Scientist: The target is a Peptidase M15A C-terminal domain-containing protein: MGNLTTNISRHELECNCGECDVNIQDHEPIIQVVQNVCDVFAEIFGVKKVVLIITSPARCYEYNRIPVAEGGPGSDDQSQHPRCNAIDFIILVNGKQVNPERIHAYLCTRHPHKYGFGLYKGKGKSKGFNHADTRAAEARWVAS

The starting nanobody, numbered sequentially along its chain, is: EVQLVESGGGLVQAGGSLRLSCVASGIIDDWQVLAWYRQPPGNERDWVATIYRSVTDSADSVKGRFTVSRDNAKNTLYLQMNSLEPEDTATYYCWDDYDEIWGQGTLVTVSS

Modelled complex:
């Protein structure tokens, strides 16, 4: 069990750079948006708890601009991660990844007319991942 | 076609250690979800540990004792098992989530 919510611990929301104090604050709606996904999919699959892997939480502006070739996220200036309201993640049930398309569909239906939801299909041997942020205006996209 | 072959199982005393290997016949990369499961005698197959990119997670029953890792250059997934208990006795399987395939399994027996 996490120390913020069932699936989320404080340390998982810190910038991956390791050198700053940028973090998603406890009151940010993104935390409950992602926890709700975890709860819904736990119920769908009939398990007590899903496993949430957060791969991109808050990012400081310097870290956000680091190219993938140099070990960074490879994001552009339009990313919401520096606004500390965004999370990239995958969900596992009994060790197997839930199809990100199902998660994307759920998010888009649950939160019409607001928030940013991205479906990343991935390359190579990836089944993809989900992006969620709590921007005020609706944004939906599919990317590689 | 991709195949997974586990090895490293055997008989070990309680408190001991073993390292399991799972060699894939195809290329593995950081973006795959790769996992270990185990099936105790007469029971269902239970999740043990998963690796995705640089992040790992494991079942509460093995947390702190088992460590999953991989070597992409060798197409190999590892499970380091420490502080083994009789309850860890099971056939251990690796799982490749992308290809949706299981290995053949390797038996671990932990005696008192």
């Amino acid at each position: 069990m996490g120390n913020l919510t069932t699936n989320i611990s404080r340390h998982e929301l810190e910038c991956n750079c390791g050198e700053c104090d940028v973090n998603i604050q406890d009151h940010e709606p993104i935390i409950q948006v992602v926890q709700n996904v975890c709860d819904v999919f736990a119920e769908i699959f009939g398990v007590k708890k899903v496993v949430l892997i957060i791969t991109s939480p808050a990012r400081c502006y310097e870290y956000n601009r680091i190219p993938v070739a140099e070990g960074g996220p490879g994001s552009d200036d339009q990313s919401q991660h520096p606004r500390c309201n965004a999370i990239d993640f995958i969900i596992l049930v009994n060790g197997k990844q839930v199809n990100p398309e199902r998660i994307h569909a759920y998010l888009c239906t649950r939160h019409p007319h607001k928030y940013g939801f991205g479906l990343y299909k991935g390359k190579g041997k990836s089944k993809g991942f989900n992006h969620a942020d709590t921007r005020a205006a609706e944004a939906r996209w599919v990317a590689s | 076609e991709v195949q997974l072959v586990e090895s490293g199982g055997g008989l070990v005393q309680a408190g001991g250690s073993l390292r399991l290997s799972c060699v894939a016949s195809g290329i593995i990369d950081d973006w795959q979800v790769l996992a270990w499961y185990r099936q105790p005698p007469g029971n269902e197959r239970d999740w043990v540990a998963t690796i995705y990119r640089s992040v790992t997670d494991s079942a509460d029953s093995v947390k702190g004792r088992f460590t999953v890792s991989r070597d992409n250059a060798k197409n190999t997934l590892y499970l380091q098992m420490n502080s083994l208990e009789p309850e860890d006795t099971a056939t251990y399987y690796c799982w490749d989530d992308y290809d949706e395939i299981w290995g053949q399994g390797t038996l671990v027996t932990v005696s008192s």

Colleague: All structures and outcomes here are computed predictions, with nothing measured in a lab.

Scientist: What's the effect of the binder changes Asp29→Tyr/Asp97→Phe on binding?

Colleague: Strongly negative, as predicted. In the starting design, our baseline, CDR1's Asp29 hydrogen-bonds to target Lys125's backbone, and CDR3's Asp97 forms a salt bridge with target Lys127. The variant can't be placed reliably. Losing acids beside a lysine-rich loop may be why.

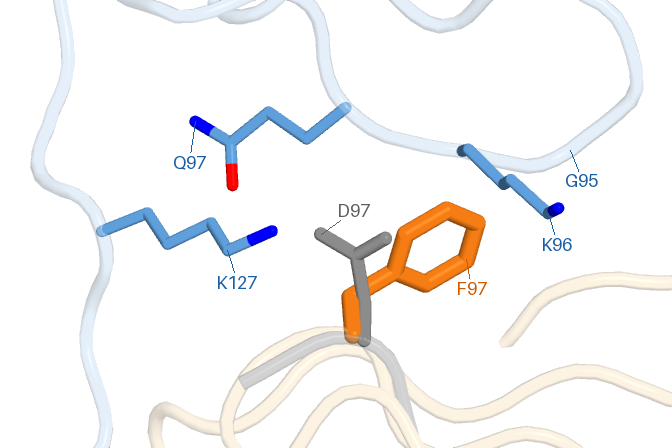
Asp97→Phe overlaid on the earlier pose, with the old side chain gray, the new orange, and target Gly95, Lys96, Gln97 and Lys127 blue. In every panel, a dashed line is a polar contact in that particular model; a bond that most other predictions lack is treated as absent in the text.

Scientist: Suppose Ser54→Arg/Val55→Phe are introduced into CDR2. What happens to binding?

Colleague: It likely improves. Ser54 has no stable partner, whereas Arg54 hydrogen-bonds to target Asn16. Phe55 keeps valine's contact with target Ile53 and adds Thr55. Binder Thr50 also gains a hydrogen bond to target Gly95's backbone. Either longer side chain could be helping, and both enter the baseline.

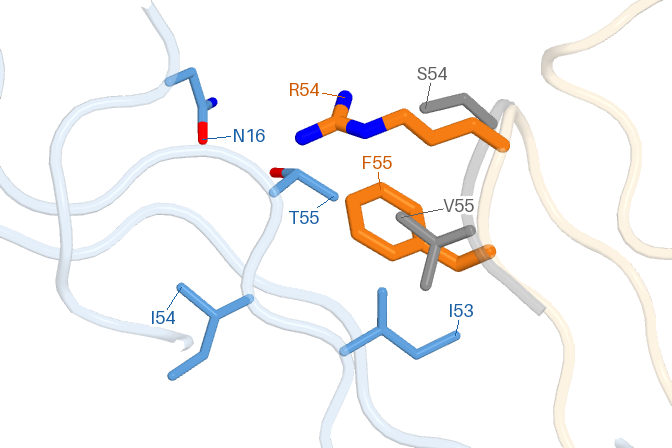
Ser54→Arg/Val55→Phe beside target Asn16, Ile53 and Thr55.

Scientist: What's the likely effect of Tyr98→Leu in CDR3?

Colleague: Likely no real change, so Tyr98 stays. Tyrosine lies against target Lys125 and Ser126, leucine only against Lys125. Binder Asp97 loses some contact with that loop while Asp29 gains some, which may even things out.

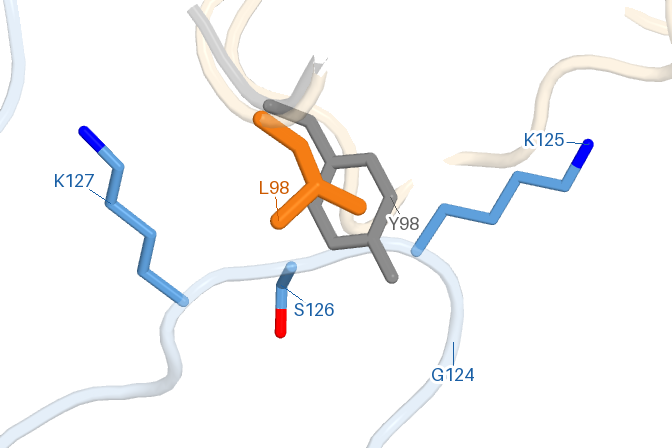
Tyr98→Leu beside target Lys125 and Ser126.

Scientist: Is Tyr98→Gln enhancing, neutral or detrimental?

Colleague: Detrimental to predicted affinity. Like leucine, glutamine keeps target Lys125 and loses Ser126. The difference suggests that a hydrophobic side chain better suits the lysine's hydrocarbon stem.

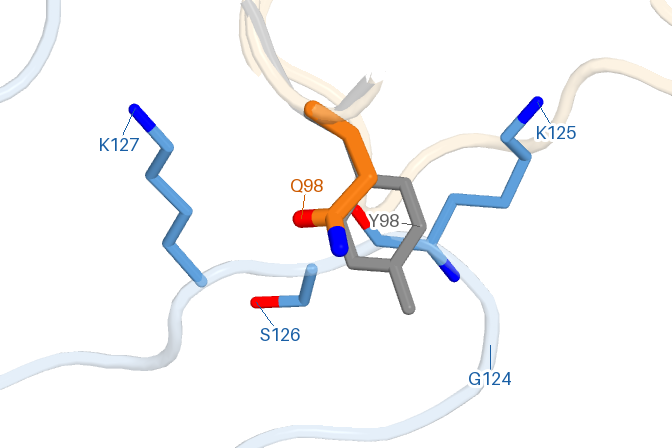
Tyr98→Gln beside target Lys125 and Ser126.

Scientist: Where does Tyr52→Ser/Asp96→Ile land relative to the baseline?

Colleague: Far below it in the predictions, with no dependable binding position. CDR2's Tyr52 covers Ile53, Thr55 and Ile90 on the target's strands, while CDR3's Asp96 only grazes target Lys125. Serine is probably too small for that largely hydrophobic patch, though this trial can't separate the changes.

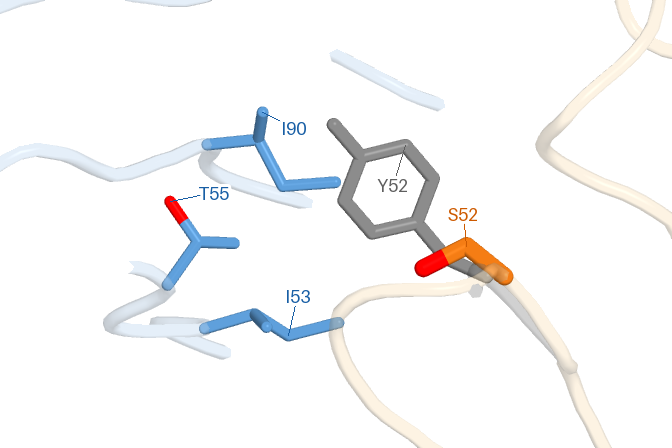
Tyr52→Ser overlaid on the earlier pose, with target Ile53, Thr55 and Ile90.

Scientist: Does Tyr52→Asp/Arg54→Lys raise binding?

Colleague: It doesn't; predicted binding falls sharply, and the complex is uncertain. Aspartate would bring charge against the target's isoleucines, and lysine may not reproduce arginine's hydrogen bond to target Asn16.

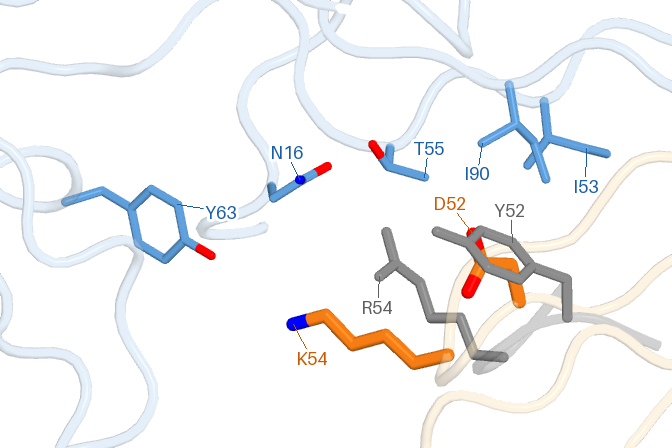
Tyr52→Asp/Arg54→Lys with target Asn16, Ile53, Thr55 and Ile90.

Scientist: What's the effect of Tyr52→Gln/Glu100→Tyr, in brief?

Colleague: Very negative, by prediction. The changes remove both the ring covering the target's strands and the salt bridge from CDR3's Glu100 to target Lys127. Either could matter, and the new contacts are too uncertain to read.

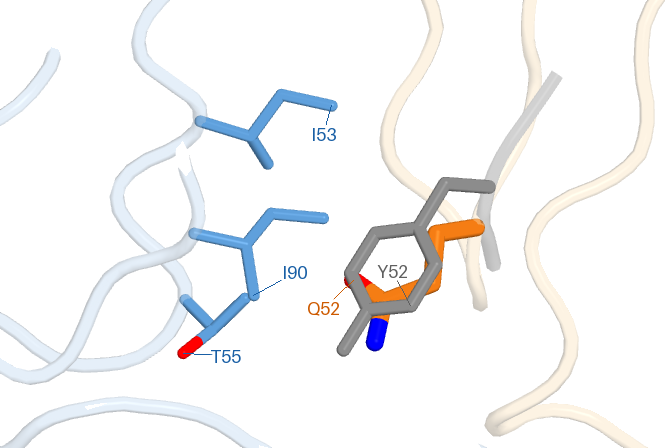
Tyr52→Gln with target Ile53, Thr55 and Ile90.

Scientist: Suppose the binder carries Asp29→Glu/Asp97→Asn. What happens?

Colleague: Binding probably weakens. Glu29 keeps the hydrogen bond to target Lys125 and adds packing. Asn97 still hydrogen-bonds to target Gln97 and Lys127 but, being neutral, loses the salt bridge. That is a plausible cause, although binder Tyr98 also loses contact with target Ser126.

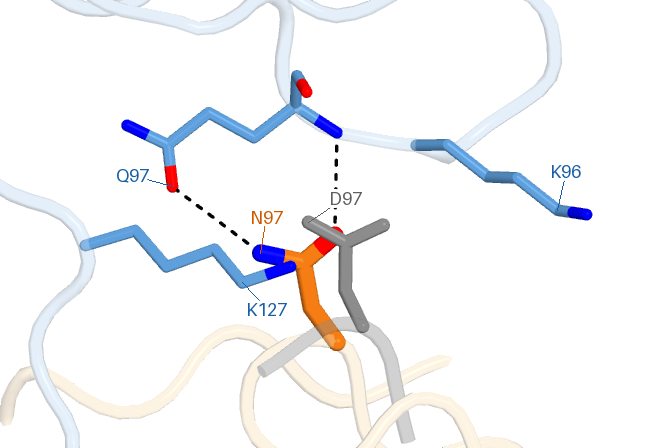
Asp97→Asn beside target Lys96, Gln97 and Lys127.

Scientist: What's the likely effect of Asp29→Thr/Tyr52→Lys?

Colleague: Likely a large loss in binding, with no trustworthy placement. Threonine may miss aspartate's hydrogen bond to target Lys125, and lysine would put a charge where tyrosine covers hydrophobic surface.

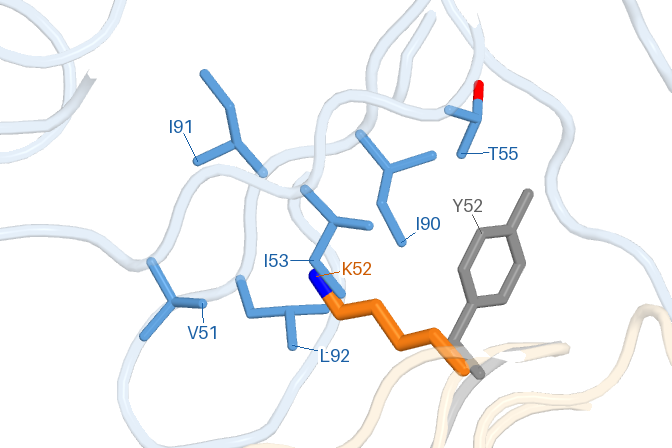
Tyr52→Lys overlaid on the earlier pose, with target Ile53, Thr55 and Ile90.

Scientist: How would you classify Asp57→Asn in CDR2?

Colleague: Enhancing, in the predictions, so it joins the baseline. Both side chains rest against target Val51, and a neutral amide probably suits that nonpolar neighbor better than a charge does. The gain comes despite binder Asp29 losing its hydrogen bond to target Lys125, and binder Trp31 its contact with target Ser126.

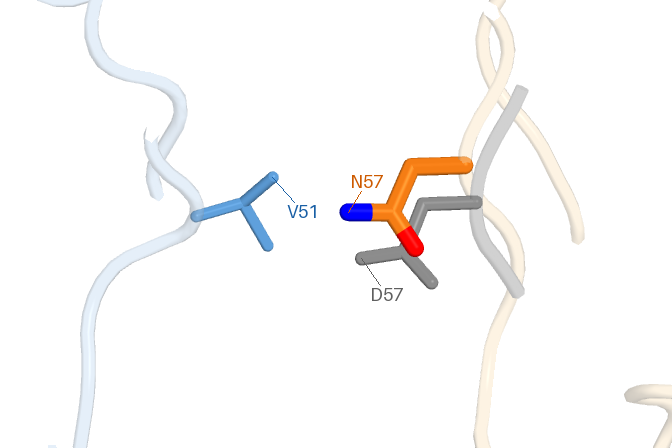
Asp57→Asn beside target Val51.

Scientist: Where does Ile27→Asn/Phe55→Ser land?

Colleague: Above the baseline, as modelled, and both carry forward. In CDR1, Ile27 only brushes target Lys125, while Asn27 hydrogen-bonds to it through its own backbone. Ser55 keeps target Ile53 but gives up Thr55, which binder Arg53 now meets. A ring at binder position 55 thus seems dispensable, though neither change can take the credit alone.

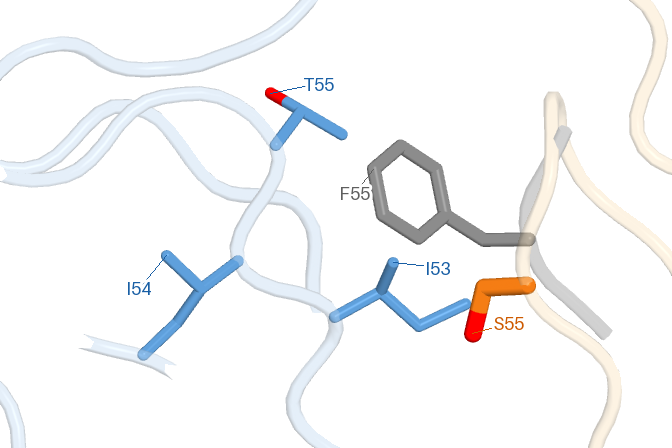
Phe55→Ser beside target Ile53 and Thr55.

Scientist: Say whether Thr50→Ser/Arg53→Asn in CDR2 raises binding.

Colleague: It doesn't; it greatly lowers predicted binding. Thr50 sits against target Leu92 and hydrogen-bonds to Gly95's backbone; serine, a methyl group smaller, loses the bond and hardly reaches Leu92. Asn53 loses arginine's contact with target Thr55. Shortening both side chains may loosen the loop's fit.

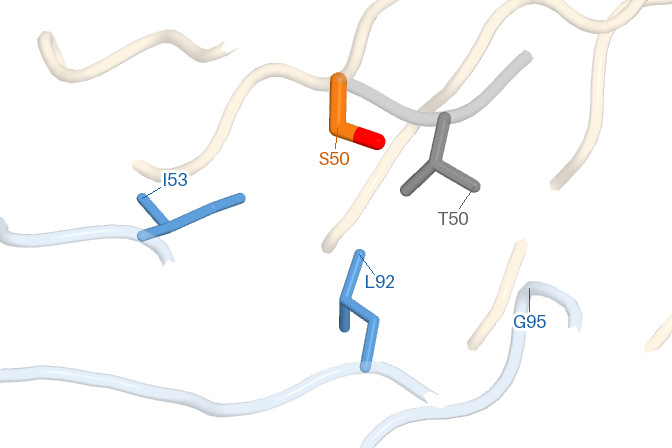
Thr50→Ser beside target Ile53, Leu92 and Gly95.

Scientist: And the predicted effect of Arg53→Lys?

Colleague: Neutral, so Arg53 stays. Lysine only skims target Thr55, where arginine packs against it, suggesting that this contact contributes little.

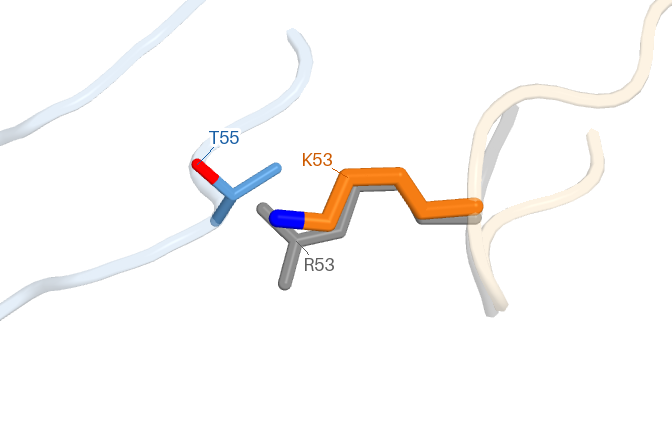
Arg53→Lys beside target Thr55.

Scientist: Suppose Tyr52→Lys comes in alone. What happens to binding?

Colleague: It probably weakens greatly. The binder adopts a different pose, with Lys52 away from target Ile53, Thr55 and Ile90 and hydrogen-bonding to Asn16 and the backbone of Cys15. That fits a patch that tolerates charge poorly.

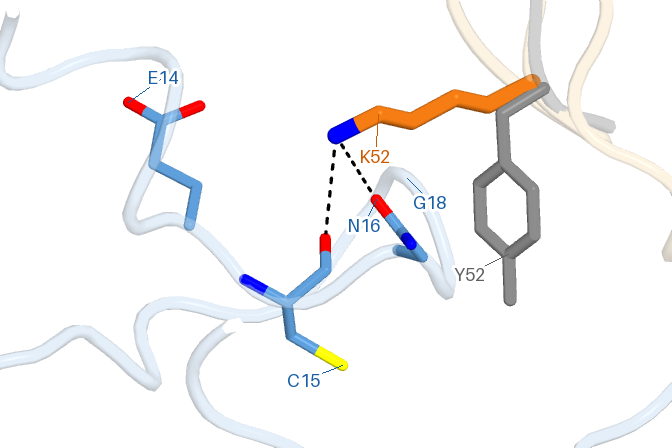
Tyr52→Lys with the old binder overlaid on the new pose, near target Cys15, Asn16 and Gly18.

Scientist: What's the likely effect of Tyr52→Phe?

Colleague: Likely a large loss, with no reliable arrangement of the complex. Only the hydroxyl is removed, so a ring alone appears insufficient. Tyrosine's contacts with the target's strands are all packing, and don't explain this result.

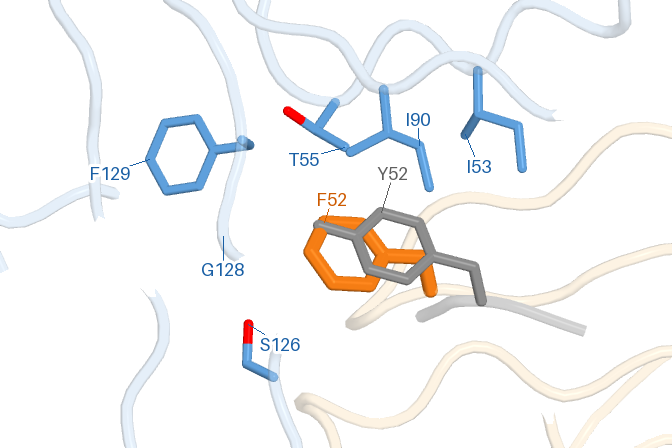
Tyr52→Phe with target Ile53, Thr55, Ile90 and Phe129.

Scientist: Classify Asn27→Ile/Trp31→Ser in CDR1.

Colleague: Highly detrimental to computed affinity. Ile27 loses the backbone hydrogen bond to target Lys125. Trp31 spreads over target Lys123, Gly124 and Phe129, whereas the small serine scarcely reaches that loop. Either loss could contribute.

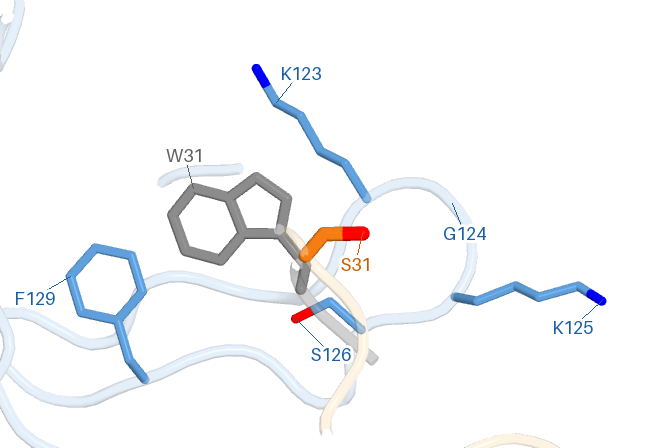
Trp31→Ser beside target Lys123, Gly124 and Phe129.

Scientist: Where does Tyr52→Leu land relative to the baseline?

Colleague: Far below it, by prediction. Leucine keeps target Thr55 and Ile90 but misses Ile53, and the hydrogen bond from binder Tyr37 shifts from target Asn94 to Gly95. Hydrophobicity apparently can't replace tyrosine's reach and shape.

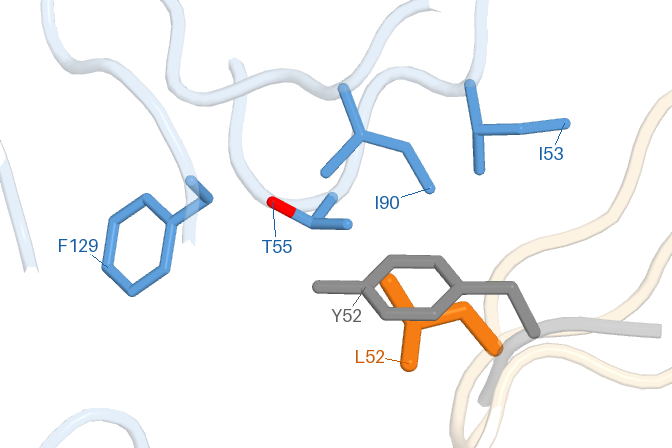
Tyr52→Leu beside target Ile53, Thr55 and Ile90.

Scientist: Does Trp31→Ser/Ser58→Tyr raise binding?

Colleague: It doesn't; predicted binding is flat, and the baseline stands. Ser31 trades tryptophan's broad packing for hydrogen bonds to the backbone of target Lys125 and Ser126, which may compensate. Neither residue at CDR2 position 58 holds a target contact. This hints that losing Asn27 matters in the earlier pairing, though an indirect contribution from Tyr58 remains possible.

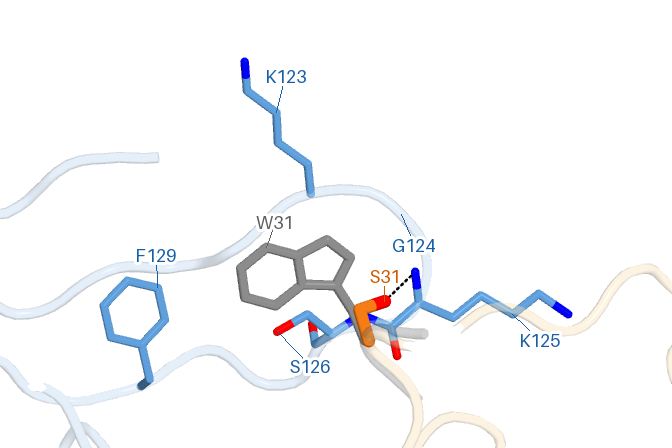
Trp31→Ser beside target Lys123, Lys125, Ser126 and Phe129.

Scientist: Which design is best overall?

Colleague: The one with Ile27→Asn/Ser54→Arg/Val55→Ser/Asp57→Asn, predicted to bind far better than the start: EVQLVESGGGLVQAGGSLRLSCVASGNIDDWQVLAWYRQPPGNERDWVATIYRRSTNSADSVKGRFTVSRDNAKNTLYLQMNSLEPEDTATYYCWDDYDEIWGQGTLVTVSS

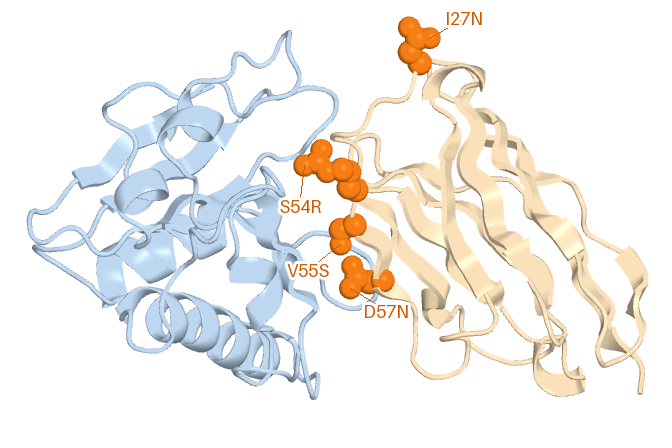
The final complex, with the target pale blue, the binder pale orange and side chains that differ from the start as orange spheres.

Scientist: What does this target want from a binder?

Colleague: Most clearly, the predictions favor tyrosine at binder position 52, over target Ile53, Thr55 and Ile90; phenylalanine, leucine and lysine are each costly on their own. They also favor neutral Asn57 against target Val51, and tyrosine or leucine at binder position 98 against target Lys125.

With less certainty, since the evidence comes from paired changes, they favor acidic Asp97 and Glu100 facing target Lys127, Thr50 against target Leu92, Arg54 reaching target Asn16, and Asn27 beside target Lys125. Binder positions 31, 53 and 55 allow some variety, depending on the accompanying changes.

The predictions argue against replacing the binder's Tyr52, putting charge on the target's hydrophobic strand residues, placing glutamine at binder position 98, or removing the acids that meet the target's lysine-rich loop.